# Designing a minibinder for Exodeoxyribonuclease 7 small subunit

Target, Exodeoxyribonuclease 7 small subunit: MNMTENANTADVSGYSFEKAVAELESIVARLERGDVALDESIAIYERGEALKKHCETLLNAAEKRIEKIRLDRAGKPQGVEPLDGE

Starting binder: SEEEERRASGKRLIKTAIRLFRRARRSGASPRMLLPYISVILIALKIVKEALENEEDPEEEVEEMLERFEEAAESGDPEAAQRFVRRIERRR

Predicted structure:
Amino acid sequence: MNMTENANTADVSGYSFEKAVAELESIVARLERGDVALDESIAIYERGEALKKHCETLLNAAEKRIEKIRLDRAGKPQGVEPLDGE
Amino acid sequence: SEEEERRASGKRLIKTAIRLFRRARRSGASPRMLLPYISVILIALKIVKEALENEEDPEEEVEEMLERFEEAAESGDPEAAQRFVRRIERRR
Repeated sequence: MNMTENANTADVSGYSFEKAVAELESIVARLERGDVALDESIAIYERGEALKKHCETLLNAAEKRIEKIRLDRAGKPQGVEPLDGE
Repeated sequence: SEEEERRASGKRLIKTAIRLFRRARRSGASPRMLLPYISVILIALKIVKEALENEEDPEEEVEEMLERFEEAAESGDPEAAQRFVRRIERRR
């Protein structure tokens, strides 16, 4: 009862998108090995849902920024983000 | 035993969902497109867990879900896979 479930539900709000995806992939690897007990699978499901929701939040925010840039581009030839890594 | 067979079946089903995710990643799917694949893995885990708790075989339910998910993902509508996942999550 000490910290395993608390660690699995730890706050992910500060994670970058890359960190959240990397942890989701780590969860996938653990599931693929089949070393997950039933009790542990509940905690893994909860952690995975939290990470997924965080990823969605970050992507939604990025989409709003992109839409703002598109509206600005309709009126101006500047303020664009580099798309090809120039 | 029957319980051991159901657990082995559940593991195979989860690995199948994982292969779909890994194939999409290797094909260059964007982060937005990968999230429904992760959702499907998590949903499959939940179905398998609930089936084992109820002493049921999860195979048909998970296989049907994965088949329909793949159809949505390959439909040419980039939002179809996300809508499918959201519909399943609502039922579960």

All structures and binding outcomes here are computed predictions, not measurements.

## Helix 1 and the start of helix 2

Problem 1. The starting binder is the first template, the design to beat. What does R32P, early in helix 2, do to it?

Solution. Predicted binding is about the same, so the template stays. R32 touches target L59, hydrogen-bonds to N60 and forms a salt bridge with E63. Proline lies against target F17 and L59, while binder I41 gains target V28. The new nonpolar contacts may offset the lost polar ones.

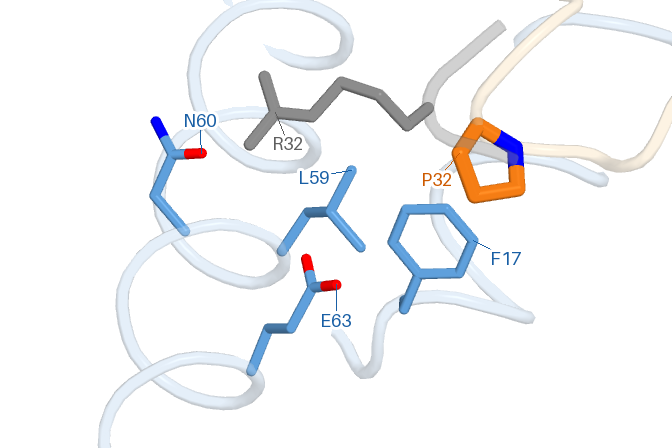
R32P, with the old side chain gray, the new one orange and target F17, L59, N60 and E63 blue. The close-ups each come from a single predicted structure, whose polar contacts are dashed; the text counts only contacts that most of the models share.

Problem 2. How does I14L in helix 1 fare?

Solution. It ties with the template in silico and is not kept. I14 only grazes target L31, and leucine makes no lasting contact, suggesting that this position contributes little.

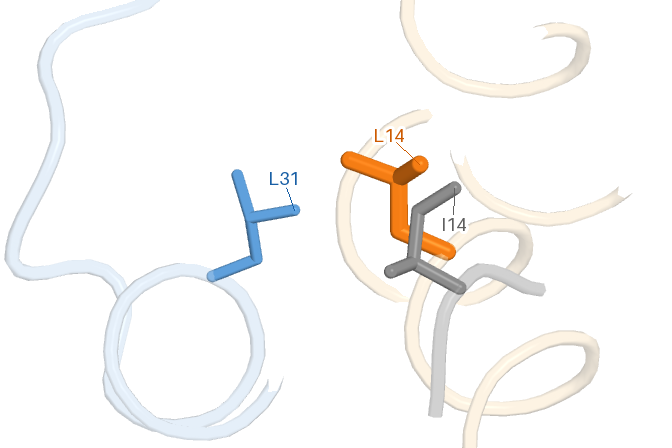
I14L beside target L31.

Problem 3. What follows from R25Y in helix 1?

Solution. The variant is predicted to bind more weakly and is dropped. R25 forms a salt bridge with target E25. With tyrosine, the binder cannot be placed reliably, so the cause remains unclear.

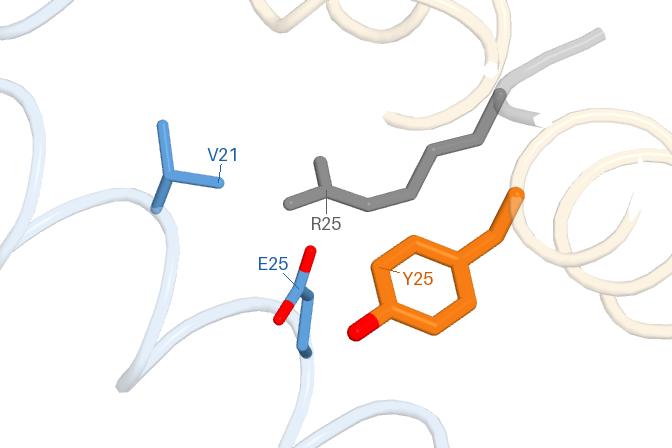
R25Y with target V21 and E25.

Problem 4. What happens when F21Y adds a hydroxyl to helix 1?

Solution. This design outperforms the template in silico by a wide margin and replaces it. F21 scarcely reaches target E25, whereas tyrosine rests against it and forms a hydrogen bond. The hydroxyl, a good donor for a carboxylate, probably helps anchor the helix.

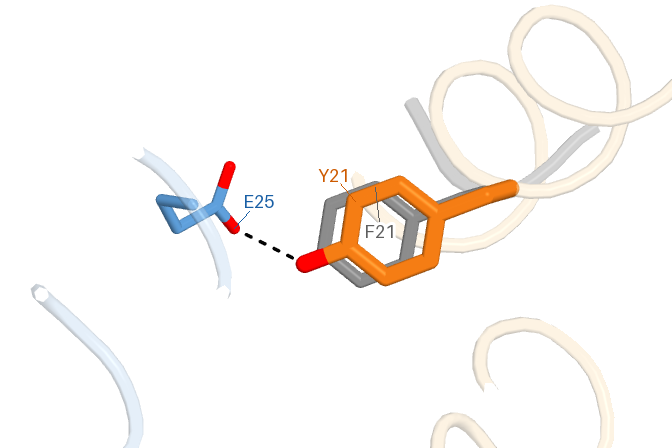
F21Y beside target E25.

## Polar contacts and their neighbors

Problem 5. How do R22H in helix 1 and L35D in helix 2 fare together?

Solution. R22H/L35D is predicted to bind far more weakly and is discarded. In the template, R22 pairs with target E32, and L35 lies against target C55, E56 and L59. The variant has no dependable placement. Losing a salt bridge or putting an acid near target E56 could each hurt, but this step cannot separate them.

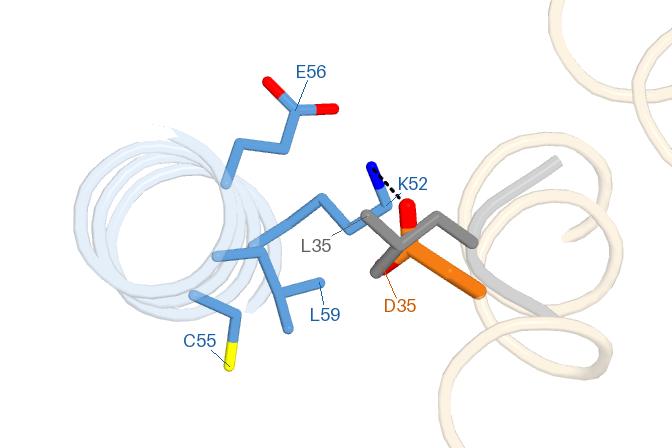
L35D with target K52, C55, E56 and L59.

Problem 6. What is the effect of S39E/Q82M, in helices 2 and 4?

Solution. The pair underperforms badly in silico, and the template stands. S39 hydrogen-bonds to target K52, while Q82 just brushes target E56. Glutamate might seem a natural partner for lysine, yet no reliable complex emerges, and neither change can be singled out.

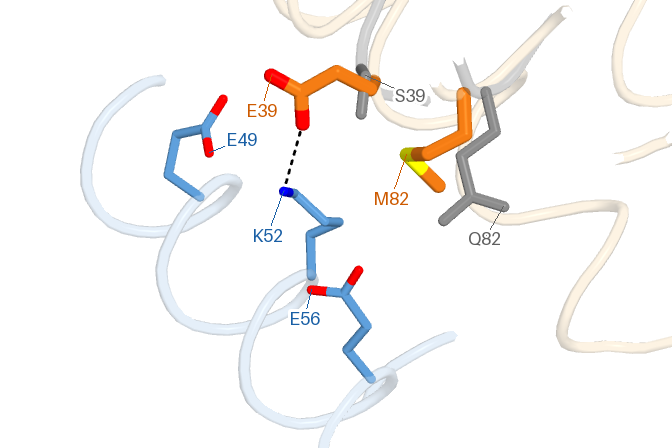
S39E/Q82M with target E49, K52 and E56.

Problem 7. What does K11Q/K15R do in helix 1?

Solution. The design is predicted to bind more tightly and becomes the template. K11 and K15 make only glancing contact with target G34 and E32, respectively. Q11 hydrogen-bonds to the backbone of target L31 and E32, and R15 both leans on E32 and bonds to its backbone. Carbonyls near a helix end often lack partners, which may explain why these donors suit the site. The credit belongs to the pair.

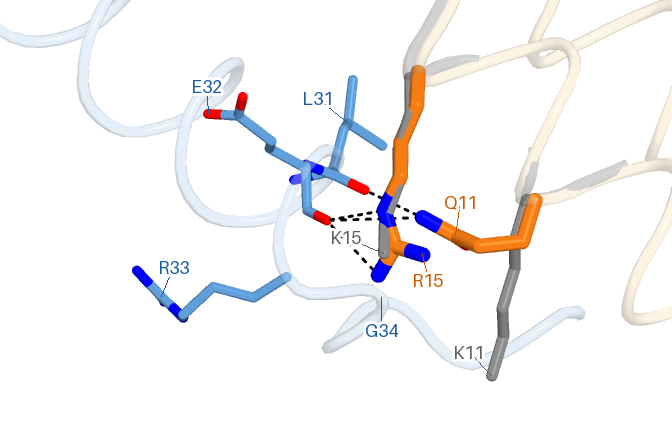
K11Q/K15R with target L31, E32, R33 and G34.

Problem 8. How does the design respond to K49W in helix 2?

Solution. Computed binding holds level, and the change is not adopted. K49 already lies along target L38, S41 and I42. Tryptophan adds target Y45, but binder L52 loses target L38, so gain and loss may cancel.

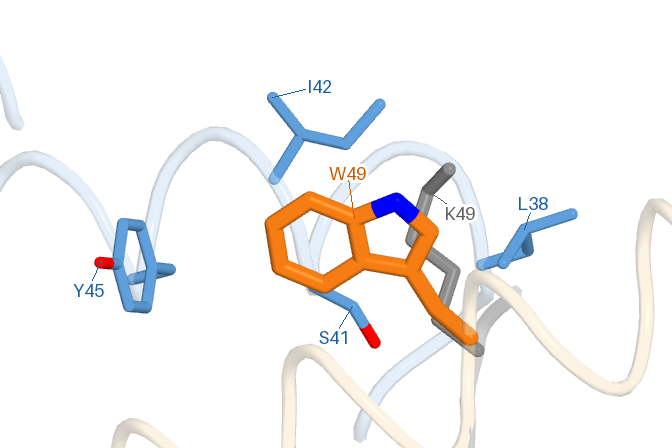
K49W with target L38, S41, I42 and Y45.

Problem 9. What comes of R25N in helix 1?

Solution. It performs much like the template in silico, so R25 stays. The salt bridge to target E25 disappears, and asparagine finds no stable partner. That bridge thus looks dispensable here, hinting that the setback in step 3 comes from tyrosine itself, although the template has since changed.

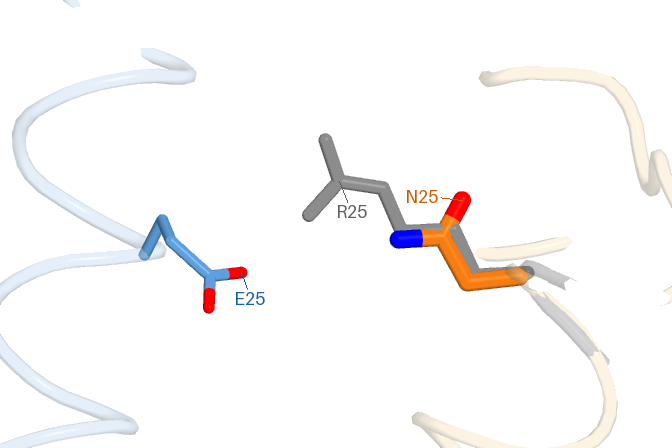
R25N beside target E25.

## The adjoining faces of helices 1 and 2

Problem 10. What does R15N/L35W, spanning helices 1 and 2, do?

Solution. Predicted binding is far weaker, and both changes are rejected. N15 still touches target E32 but lacks arginine's backbone bond. Where L35 meets target E56, tryptophan also reaches K52, C55 and L59. The binder shifts, losing the Y21 hydrogen bond to target E25 and the R22 salt bridge to target E32. The bulky ring may displace it, though neither change is tested alone.

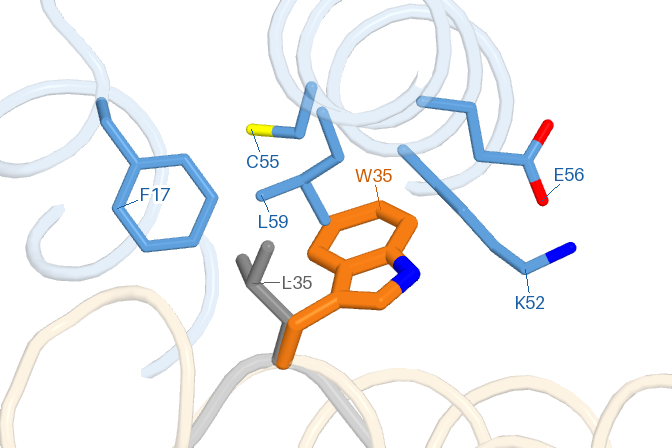
L35W with target F17, K52, C55, E56 and L59, the old binder overlaid on the new pose.

Problem 11. How does S39W in helix 2 compare with the template?

Solution. It underperforms by a large margin in silico and is set aside. Serine's hydrogen bond to target K52 gives way to tryptophan contacts with target L24, K52 and C55. The binder moves, and its Q11 and R15 lose their bonds to the target backbone. There seems to be too little room for the ring.

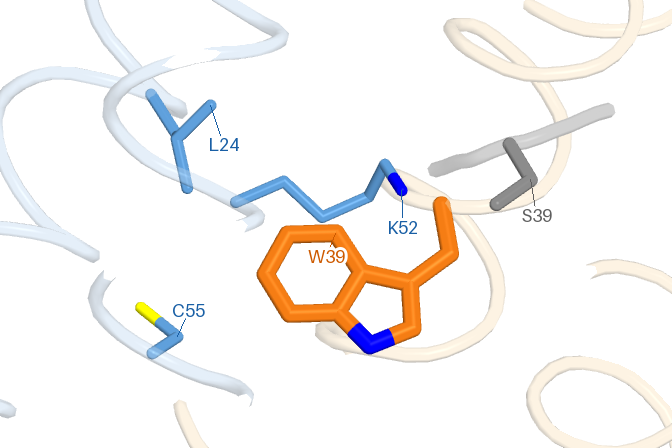
S39W with target L24, K52 and C55.

Problem 12. What happens with I18Y/S39Y, in helices 1 and 2?

Solution. This variant is expected to bind much more weakly and is not kept. I18 sits against target V28, L31 and E32; tyrosine trades L31 for A29 and hydrogen-bonds to E32. Y39 touches target K52 without serine's hydrogen bond. Again the binder shifts, and Q11 and R15 release the target backbone. The likeness to step 11 suggests crowding at position 39, though I18Y may contribute.

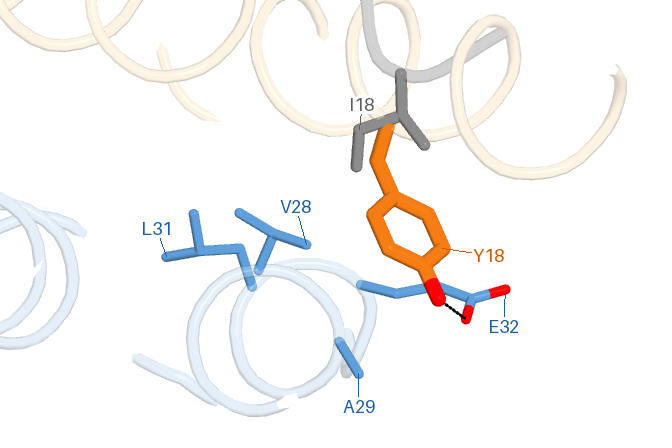
I18Y with target V28, A29, L31 and E32.

Problem 13. What is the result of L35V in helix 2?

Solution. Modelled binding is far weaker, so leucine stays. L35 contacts target E56, and valine contacts both K52 and E56. Binder I38 gains target L24, while binder K49 loses target S41. These modest differences do not explain so large a drop, though valine's lower helix propensity could play a part.

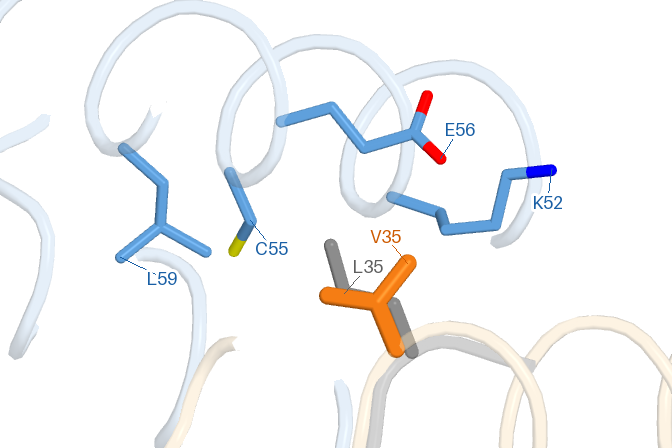
L35V with target K52, C55, E56 and L59.

Problem 14. Where does I18V/L42F, in helices 1 and 2, leave the design?

Solution. It underperforms the template in silico and is dropped. Shortening I18 loses target L31. L42 rests on target Y45 and G48, and phenylalanine extends to L24, I27 and L31 as well. Meanwhile, binder L45 and L52 lose target I44 and L38, respectively. The added packing may come at its neighbors' expense, but either change could be responsible.

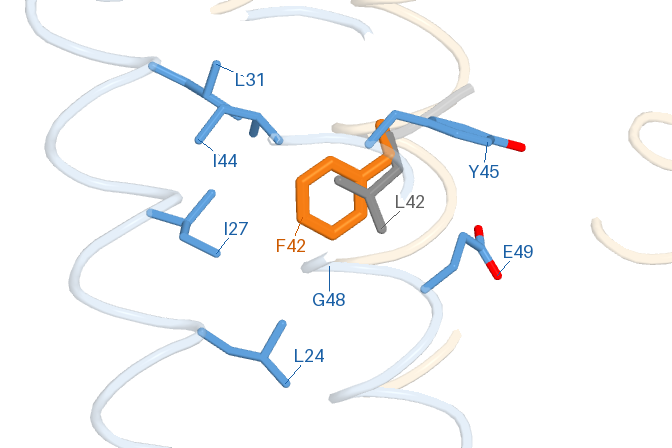
L42F with target L24, I27, L31, I44, Y45, G48 and E49.

## Helix 4 and the charged contacts

Problem 15. What does R22L/Q82R do, in helices 1 and 4?

Solution. The pair is predicted to bind far more weakly, leaving the template in place. R22 here forms salt bridges with target E25 and E32, and Q82 skims target E56. Neither replacement holds a contact, and binder Q11 loses its bond to target L31. Removing a positive charge from this acidic patch is a plausible cause, consistent with step 5, but is never tested alone.

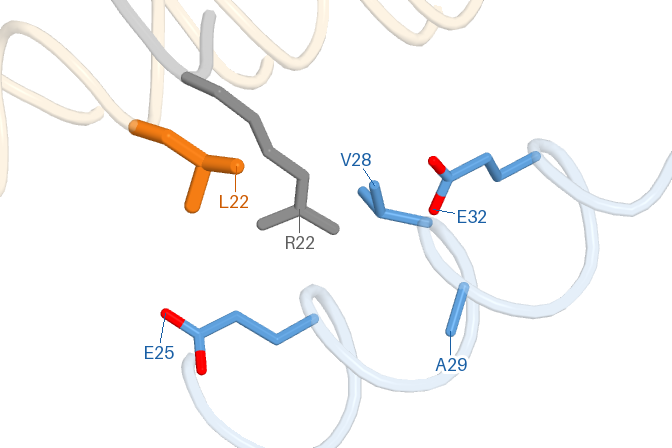
R22L with target E25, V28, A29 and E32.

Problem 16. How does E89F in helix 4 fare?

Solution. It underperforms in silico and is not adopted. E89 forms a salt bridge with target K52 but sits near the like charge of target E49. Phenylalanine simply rests against E49. Relieving the repulsion apparently does not make up for having no charged partner.

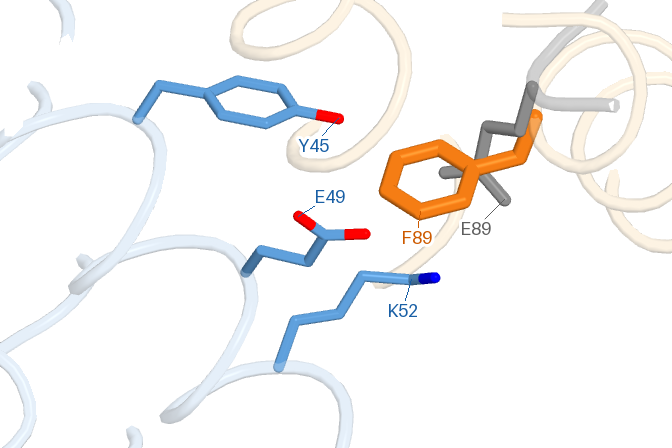
E89F with target Y45, E49 and K52.

Problem 17. What follows from K46L/E89R, in helices 2 and 4?

Solution. The design is predicted to bind more tightly, and both changes enter the template. K46 touches target Y45, while leucine covers I42 too. R89 forms a salt bridge with target E49 and a hydrogen bond to Y45, and binder S39 gains a hydrogen bond to E49. Turning repulsion into attraction and extending the nonpolar contact may both help; their shares are unknown.

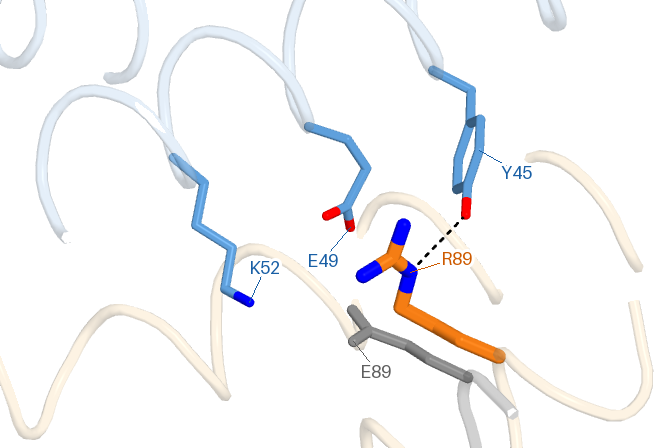
E89R with target Y45, E49 and K52.

## The whole interface

The best design carries K11Q/K15R/F21Y/K46L/E89R and far outperforms the starting binder in silico, with a confidently predicted interface.

Final binder: SEEEERRASGQRLIRTAIRLYRRARRSGASPRMLLPYISVILIALLIVKEALENEEDPEEEVEEMLERFEEAAESGDPEAAQRFVRRIRRRR

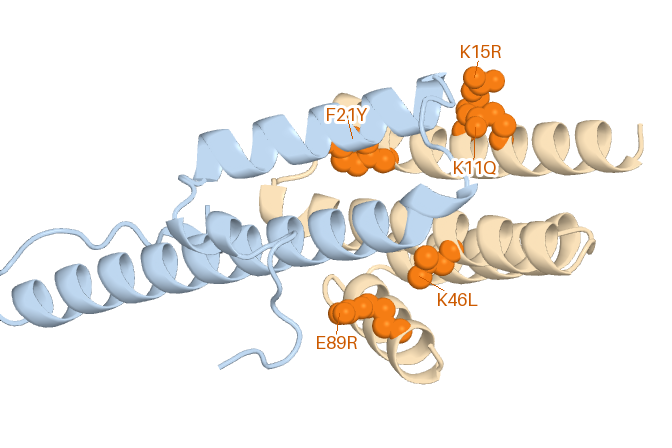
The final complex, with the target pale blue, the binder pale orange and side chains that differ from the start as orange spheres.

On binder helix 1, the predictions favor hydrogen-bond donors and positive charge. The clearest case is Y21, facing target E25. Q11 and R15 are favored together against the backbone of target L31 and E32, alongside the retained nonpolar I18 and the R22 salt bridge to target E32.

On helices 2 and 4, they favor leucine at 35 and a small polar residue, serine, at 39 beside target K52. Binder L42, L45, L46 and L52 cover the surface around target L31, L38, I42 and Y45. Arginine at 89, supported jointly with L46, complements target E49. Binder positions 14, 25, 32 and 49 each tolerate a replacement without predicted gain.

The predictions argue against bulk at 39, valine at 35, tyrosine at 25 and phenylalanine at 89. Paired changes also suggest caution in replacing I18, R22 or L42. Extra local contact is not favored when it comes with a shifted binder and broken hydrogen bonds along helix 1.